The target was a bacterial protein containing a nucleotidyltransferase domain. Its binding site consisted of two strands joined by a short turn, together with a nearby loop and one helical residue.

Target sequence: MKTTSKPMPKQPSIVRKESYGSVTIYWLDRAAAREQARRAAQQLVQARPEVVAVYLFGSLAKNKAGPRSDVDLLIVLRETDIPVWFKRPVVYSEFFDKVELPTELFCFTLEELPHKAVAKNALQYAELLAGTEIRNEVPR

The starting design was an 88-residue minibinder: NKRKEMKKILKKADKESKKQLRKGSKKGFIAAIKRHLKSIRKFLSKFYGMEFDEDDEDSFIVEFNFPNEGNVIAVANGNKIKFLKKLQ

Backbone model:
Amino acid sequence: MKTTSKPMPKQPSIVRKESYGSVTIYWLDRAAAREQARRAAQQLVQARPEVVAVYLFGSLAKNKAGPRSDVDLLIVLRETDIPVWFKRPVVYSEFFDKVELPTELFCFTLEELPHKAVAKNALQYAELLAGTEIRNEVPR
Amino acid sequence: NKRKEMKKILKKADKESKKQLRKGSKKGFIAAIKRHLKSIRKFLSKFYGMEFDEDDEDSFIVEFNFPNEGNVIAVANGNKIKFLKKLQ
């Protein structure tokens, strides 16, 4: 194909493509995206003892993700030295470098989960990727 | 063969979009795109198990590349079409 197709950033292998004439369709291989996230989550849990669980939520967990979707991850911590939650992702982001979609990390302690709306909503449907299932242990 | 079936859908989309572009009908072009998005959704659902609803944005991307007209990029979600950069 010599005509331009708008390439996805970094030419992700998990974005599938088919063409005919002037028409090209792109869609996300959702199973492959899940597997990339799962492998990254497993490595994170193995490397960082403070990490209790990693959950996938958002559009990928709902089986609705497309080529431009983010991968939303809830990282549950036993403890942390970083009091401001939105500064915590920098500690863990390297583990997700091989995920071919942009990742968004939400890092909360077990104690914080009942007080974070995003975590409460995510845990209603999230997929556990690695670590220990703790949903039943979170106060409502 | 799922690849062959996809090619048939895309062949129809190519033919119809070119026809509407030659006529200069923006409404006809948009209608042609919408019709083929439904076919693409059905294919992806049947062969790849994909789920769609009206609130999904960017479920898949359809690009129409016309050498003298620039790119027309449509993103399907439900029956909505969103045009991305490089649109005419």

All structures and binding outcomes here came from computation, not measurement.

At the start, binder I61, E63 and N65, on the first strand, made backbone hydrogen bonds with target Y26, T24 and S22, respectively. The binder's first helix lay across the target strands, with R3 and K7 forming salt bridges to target E18, while its second helix met target I25 and W27. Each design below introduced substitutions into the best binder so far, called the baseline.

The first design combined L10W, Y48E, F64S and I73V, and was predicted to underperform the baseline by far. Binder L10 had rested against target E18, S19 and I25, Y48 against target W27, and F64 against target V23. No reliable bound arrangement emerged, so the new contacts were unknown. Enlarging one packing residue while making two others small or charged plausibly spoiled the fit.

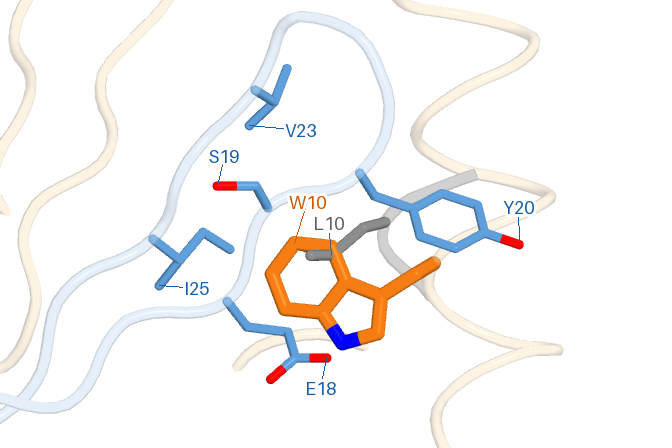
L10W with target E18, S19, Y20, V23 and I25, showing the old side chain in gray, the new in orange and target residues in blue. In every panel, a dashed line is a polar contact in that particular model; only those that persist from model to model count as bonds in the text.

With R3Y and F64T, computed affinity fell below the baseline's. Tyrosine still touched target E18 but, being neutral, could not keep the salt bridge. On the first strand, the smaller threonine only grazed target S22 and V23, and binder A13 and D14 also lost contact with V23. Either the missing charge or the thinner packing could have been responsible.

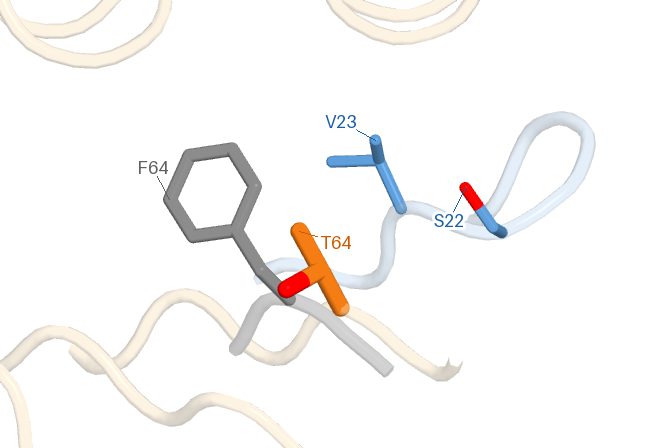
F64T beside target S22 and V23.

Adopting R3P, K11R, S59E and I61F was expected to leave the baseline the better binder. Proline gave up the interaction with target E18, whereas R11 stayed against target Y20 and E59 remained peripheral. Binder F61 kept its backbone bond to target Y26 but no longer lay against target R68. The lost salt bridge at position 3 was again one suspect among several.

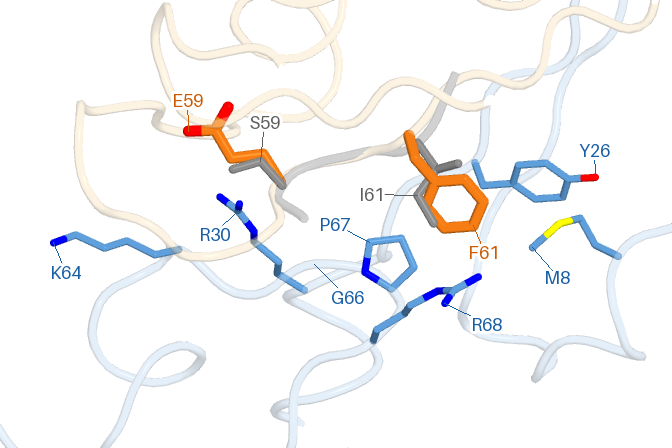
I61F and S59E amid target residues including Y26, R30, K64, P67 and R68.

As a variant of the baseline, the design with Y48L and N71Y was modelled as about equally effective, and was not carried forward. Leucine on the second helix still met target W27, although binder L44 and F60 lost their contacts with it. Position 71 stayed off the interface. Apparently an aliphatic side chain could stand in for the ring at position 48.

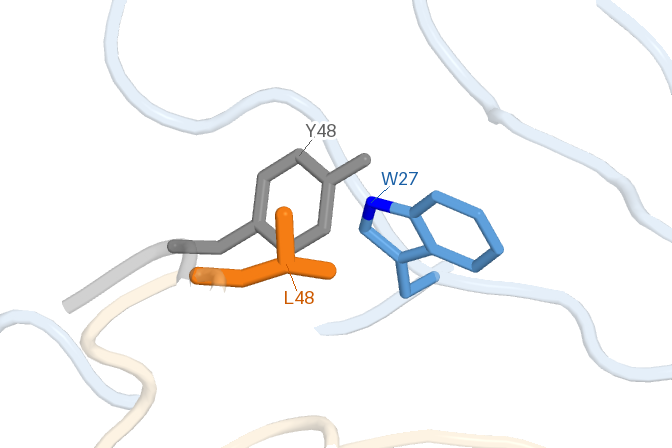
Y48L beside target W27.

When S59L and N71V were assessed, the binder fell far behind the baseline in predicted affinity. Binder S59 had brushed target W27 and the loop from K64 to P67. Leucine settled against target K64, but binder D56 lost that residue and binder D14 lost target V23. Position 71 again made no lasting contact. These modest shifts did not explain so large a drop.

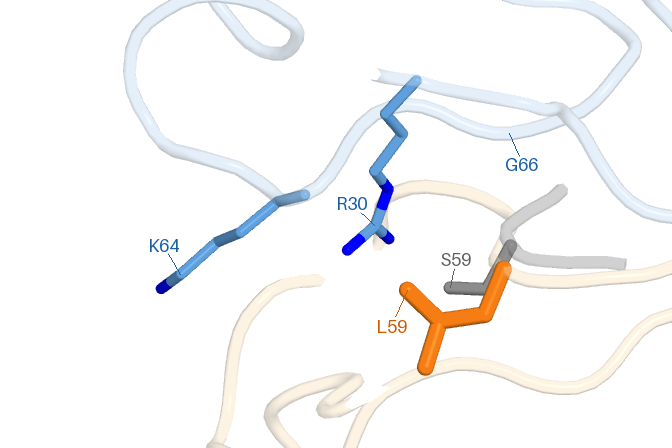
S59L with target R30, K64 and G66.

For L44Y, F60Y, E63R and K85S, computed affinity was greatly diminished, and the binder could not be placed with confidence. Binder L44 had contacted target W27, F60 had covered target I25 and W27, and E63 had hydrogen-bonded to target Y26. Two tyrosines may have brought too much bulk and polarity to a hydrophobic patch, though no substitution was isolated.

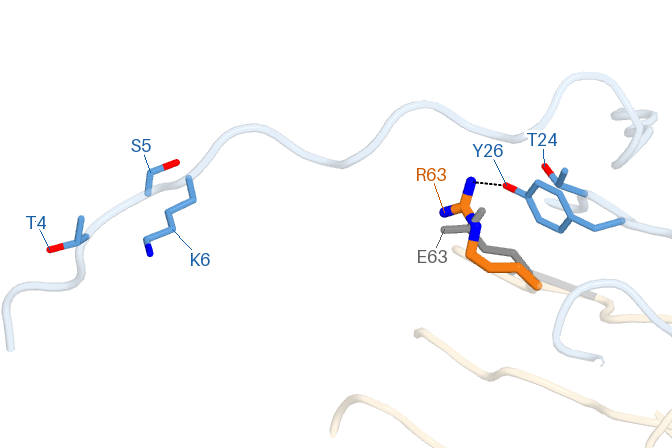
E63R with target T4, S5, K6, T24 and Y26.

If K11Q, E51Q, D53E and E63R went ahead, the prediction was a rough match for the baseline, which therefore stayed. Binder Q11 still lay against target Y20, and Q51 remained marginal. Binder E53 lost the salt bridge to target K64, while R63 lost the hydrogen bond to target Y26 but kept its backbone pairing with target T24. Both lost interactions seemed dispensable here, and E63R alone was unlikely to explain the preceding result.

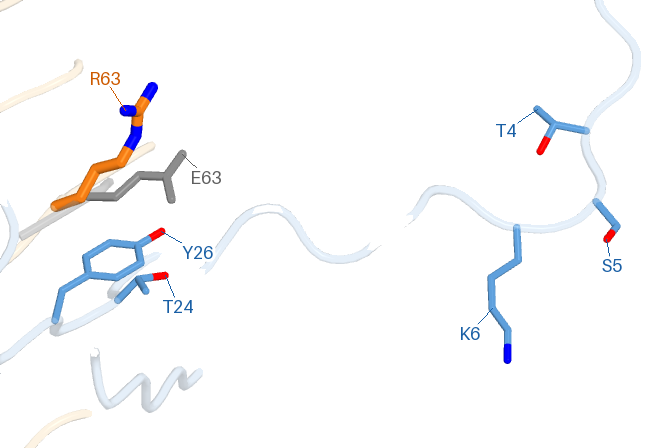
E63R near target T24 and Y26, with target T4, S5 and K6 also drawn.

The variant carrying K7R, L10Y, A13R and F64R was modelled as a far weaker binder. Position 7 lost its salt bridge to target E18 and its hydrogen bond to target S19. Binder Y10 met target Y20 and G21 instead of E18, S19 and I25, and R13 no longer engaged target V23. Binder R64 still touched V23 and hydrogen-bonded to target S22. Three larger side chains probably displaced the first helix.

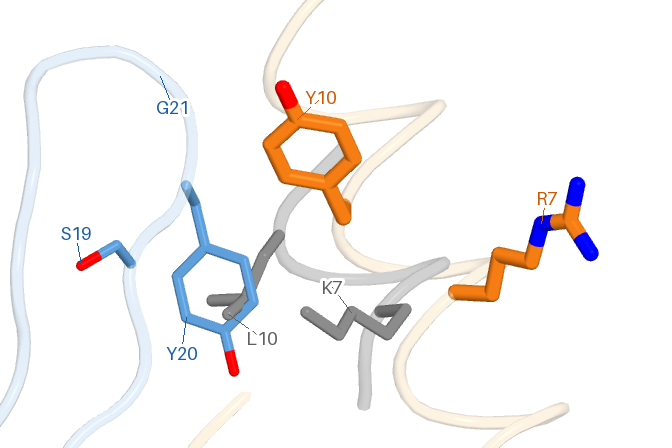
L10Y and K7R with target S19, Y20 and G21, the old binder superimposed on the new pose.

Assessed together, F60D and I73L underperformed the baseline in the prediction. Phenylalanine had packed against target I25 and W27, which aspartate scarcely reached, and position 73 had no steady contact before or after. Hydrogen bonds from binder D14 and E63 also disappeared. A short, charged side chain was presumably a poor partner for this nonpolar surface.

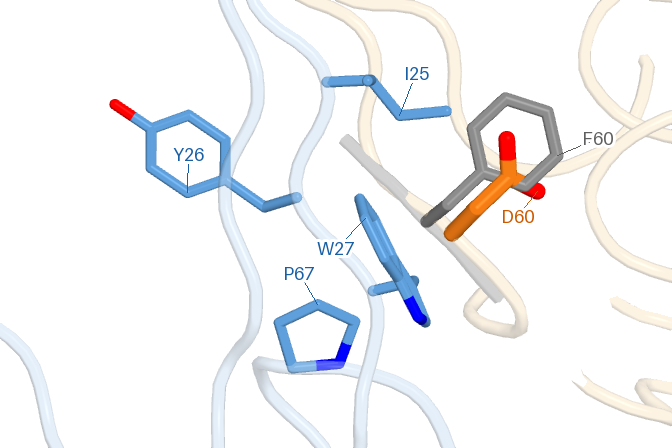
F60D with target I25, Y26, W27 and P67.

With R3K and F60A, predicted affinity dropped steeply, and no dependable complex was obtained. Lysine preserved the charge that had paired with target E18, whereas alanine removed the ring that had covered target I25 and W27. Chemistry made F60A the likelier cause, although lysine's shorter reach could also have mattered.

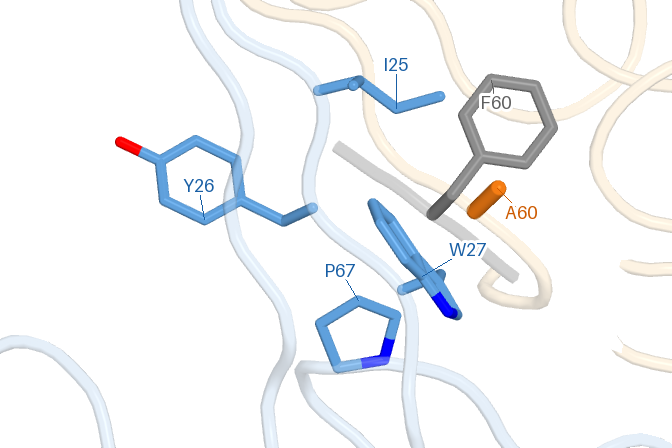
F60A with target I25, Y26, W27 and P67.

Introducing L10I, L44I, D53Y and I61A was expected to leave the baseline much the better binder. Binder I10 touched more target residues, adding Y20 and V23, and I44 stayed on target W27. However, A61 no longer reached target P67 and R68, Y53 could not form a salt bridge with target K64, and binder K7 lost its bridge to target E18. Extra contacts at one position apparently could not offset these scattered losses.

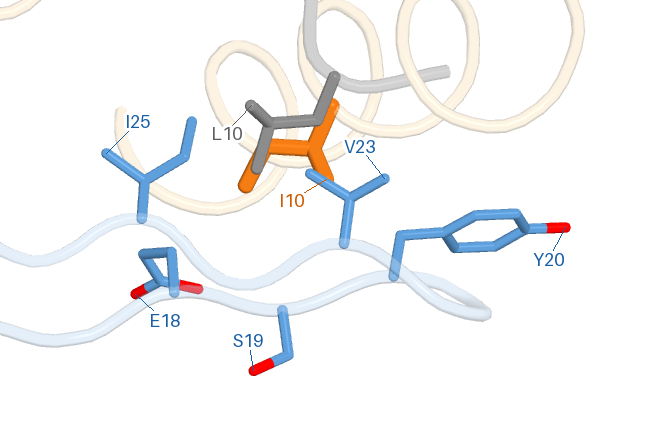
L10I with target E18, S19, Y20, V23 and I25.

As a variant of the baseline, the design with M6L, N71V, I73L and K86A was predicted to bind more strongly, and it became the new baseline. Binder L6 touched target E18, I25 and W27, just as methionine had, while the other three positions stayed off the interface. Binder D14 even lost some contact with the target turn, so the contacts did not explain the gain. A less flexible side chain at position 6, or a steadier second strand, might have helped.

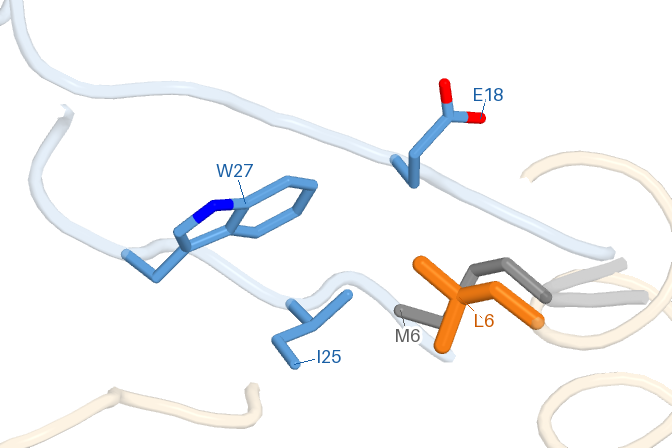
M6L with target E18, I25 and W27.

On assessment of K18A and E57M, the modelled binder performed much like this new baseline, and neither was kept. Alanine removed a glancing contact with target S22, and loop position 57 engaged the target in neither form. Binder K82 was no longer close to the like-charged target R68, with no evident benefit.

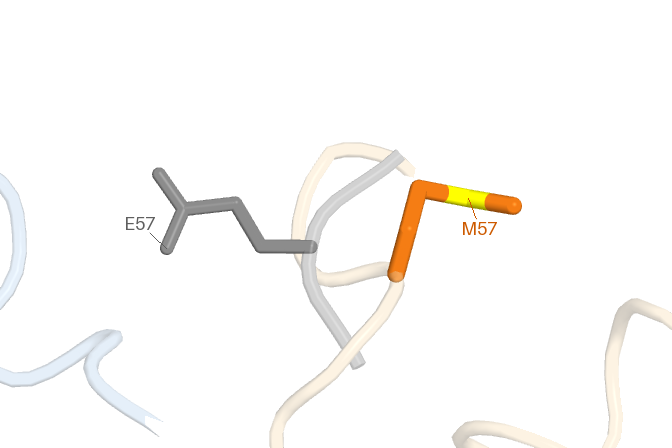
E57M, with the old binder superimposed on the new pose and no target residue near enough to draw.

For D14K, M50E, I61E and K80F, computed affinity declined. Binder E61 gained a salt bridge to target R68 but stopped packing against target Y26. Binder K14 traded target Y20 for V23, and E50 lost target R30. Meanwhile, binder R3 lost its salt bridge and L6 came away from target I25 and W27. The new charge pair seemingly could not repay the losses elsewhere.

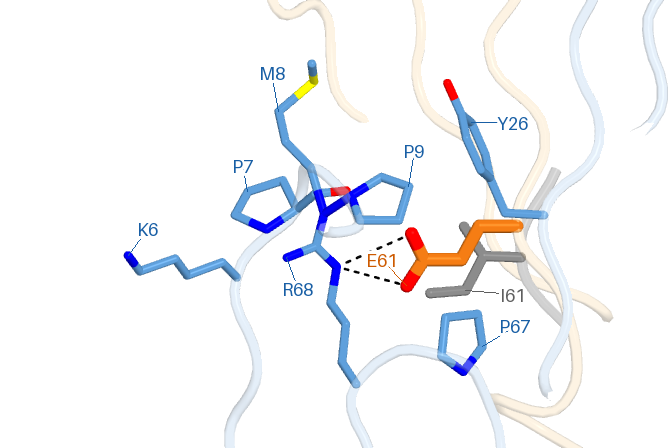
I61E amid target residues including Y26, P67 and R68.

If H36A and Q88N went ahead, the baseline was predicted to be outperformed, so both were carried forward. Neither position, one in the second helix and one at the chain's end, had steady contact with the target. Binder E63 gained packing against target Y26. The proximity of binder K82 to target R68 also disappeared, but that had happened before without a gain. The effect was probably indirect, perhaps through alanine's preference for helices.

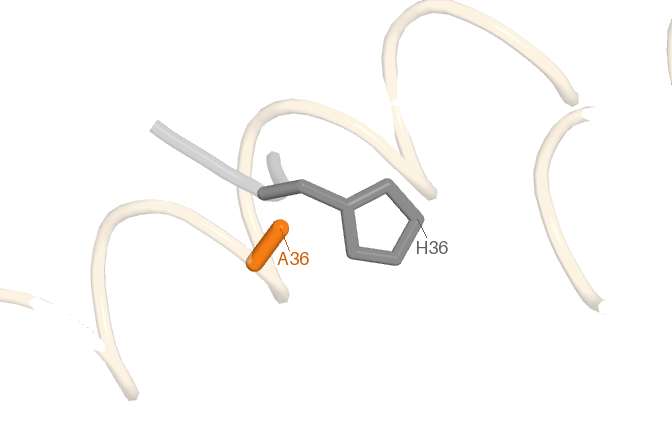
H36A, with no target residue near enough to draw.

The variant with R3L, F60Y, E63M and L84F was modelled as a weaker binder than the updated baseline. Binder L3 touched target E18 without a salt bridge, and Y60 only skimmed target I25 and W27. Binder M63 kept its backbone pairing but lost target Y26, while F84 lost a faint contact with target R68. Since position 63 had tolerated arginine, positions 3 and 60 seemed the likelier causes.

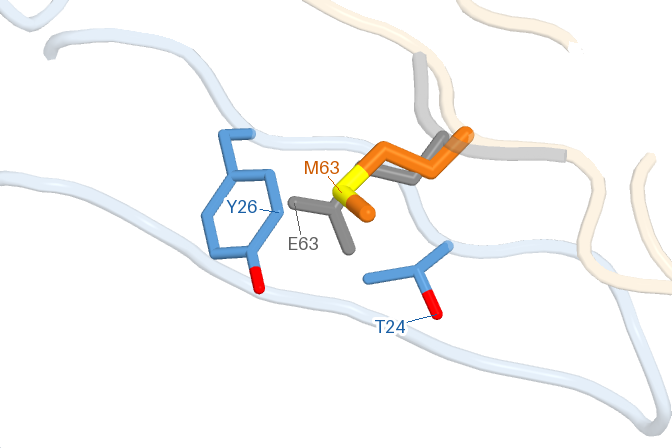
E63M beside target T24 and Y26.

When D56A and F64Q were assessed, the binder trailed the baseline by a wide predicted margin. Binder A56 rested against target K64, and Q64 touched target S22 and V23 and hydrogen-bonded to S22. Yet its strand neighbors suffered: V62 lost target I25, and N65 lost a hydrogen bond to target S22. Despite new polar contacts, glutamine was probably a poor replacement for a hydrophobic ring over valine.

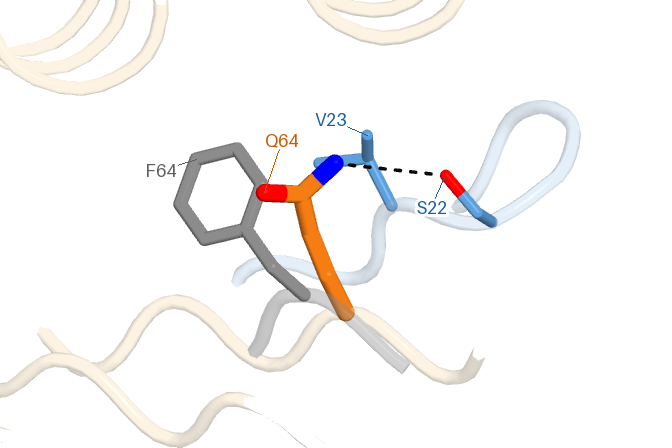
F64Q beside target S22 and V23.

With R3D and D53W, predicted affinity was lower than the baseline's. Aspartate placed a negative charge near target E18, turning an attraction into a likely repulsion. Tryptophan lay against target K64 but gave up the salt bridge. Because an earlier design had tolerated losing that bridge, the charge reversal was the more plausible cause.

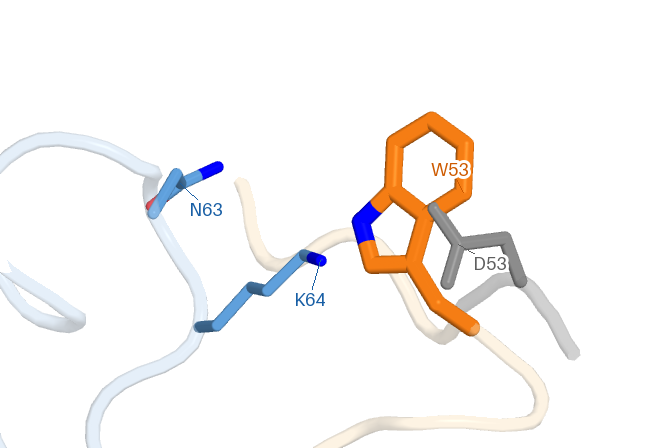
D53W beside target N63 and K64.

The best design overall carried M6L, H36A, N71V, I73L, K86A and Q88N. It was predicted to bind better than the start, with a confidently modelled interface.

Its sequence was: NKRKELKKILKKADKESKKQLRKGSKKGFIAAIKRALKSIRKFLSKFYGMEFDEDDEDSFIVEFNFPNEGVVLAVANGNKIKFLKALN

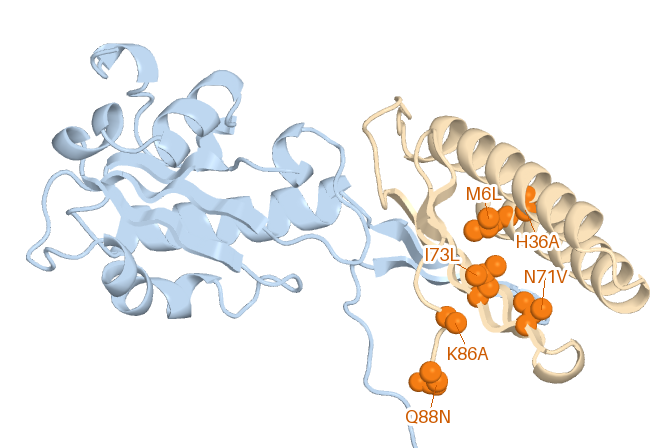
The whole final complex, with the target in pale blue, the binder in pale orange and side chains that differ from the start as orange spheres.

For this target, the predictions favored a binder that paired its backbone at positions 61, 63 and 65 with the target strand and surrounded that pairing with hydrophobic side chains. These included F60 over target I25 and W27, F64 over target V23, and I61 against target P67 and R68. The helices supplied leucines at 6, 10 and 44, with either tyrosine or leucine at 48. Positive charges at binder positions 3 and 7 complemented target E18, whereas the side-chain bonds at 53 and 63 looked more negotiable.

The predictions disfavored designs that replaced either phenylalanine with something smaller or more polar, crowded the contact face of the first helix, or removed the positive charge opposite target E18. Since substitutions always came in groups, these preferences remained inferences. The predicted gains came from designs that preserved the interface chemistry and mostly changed residues outside it.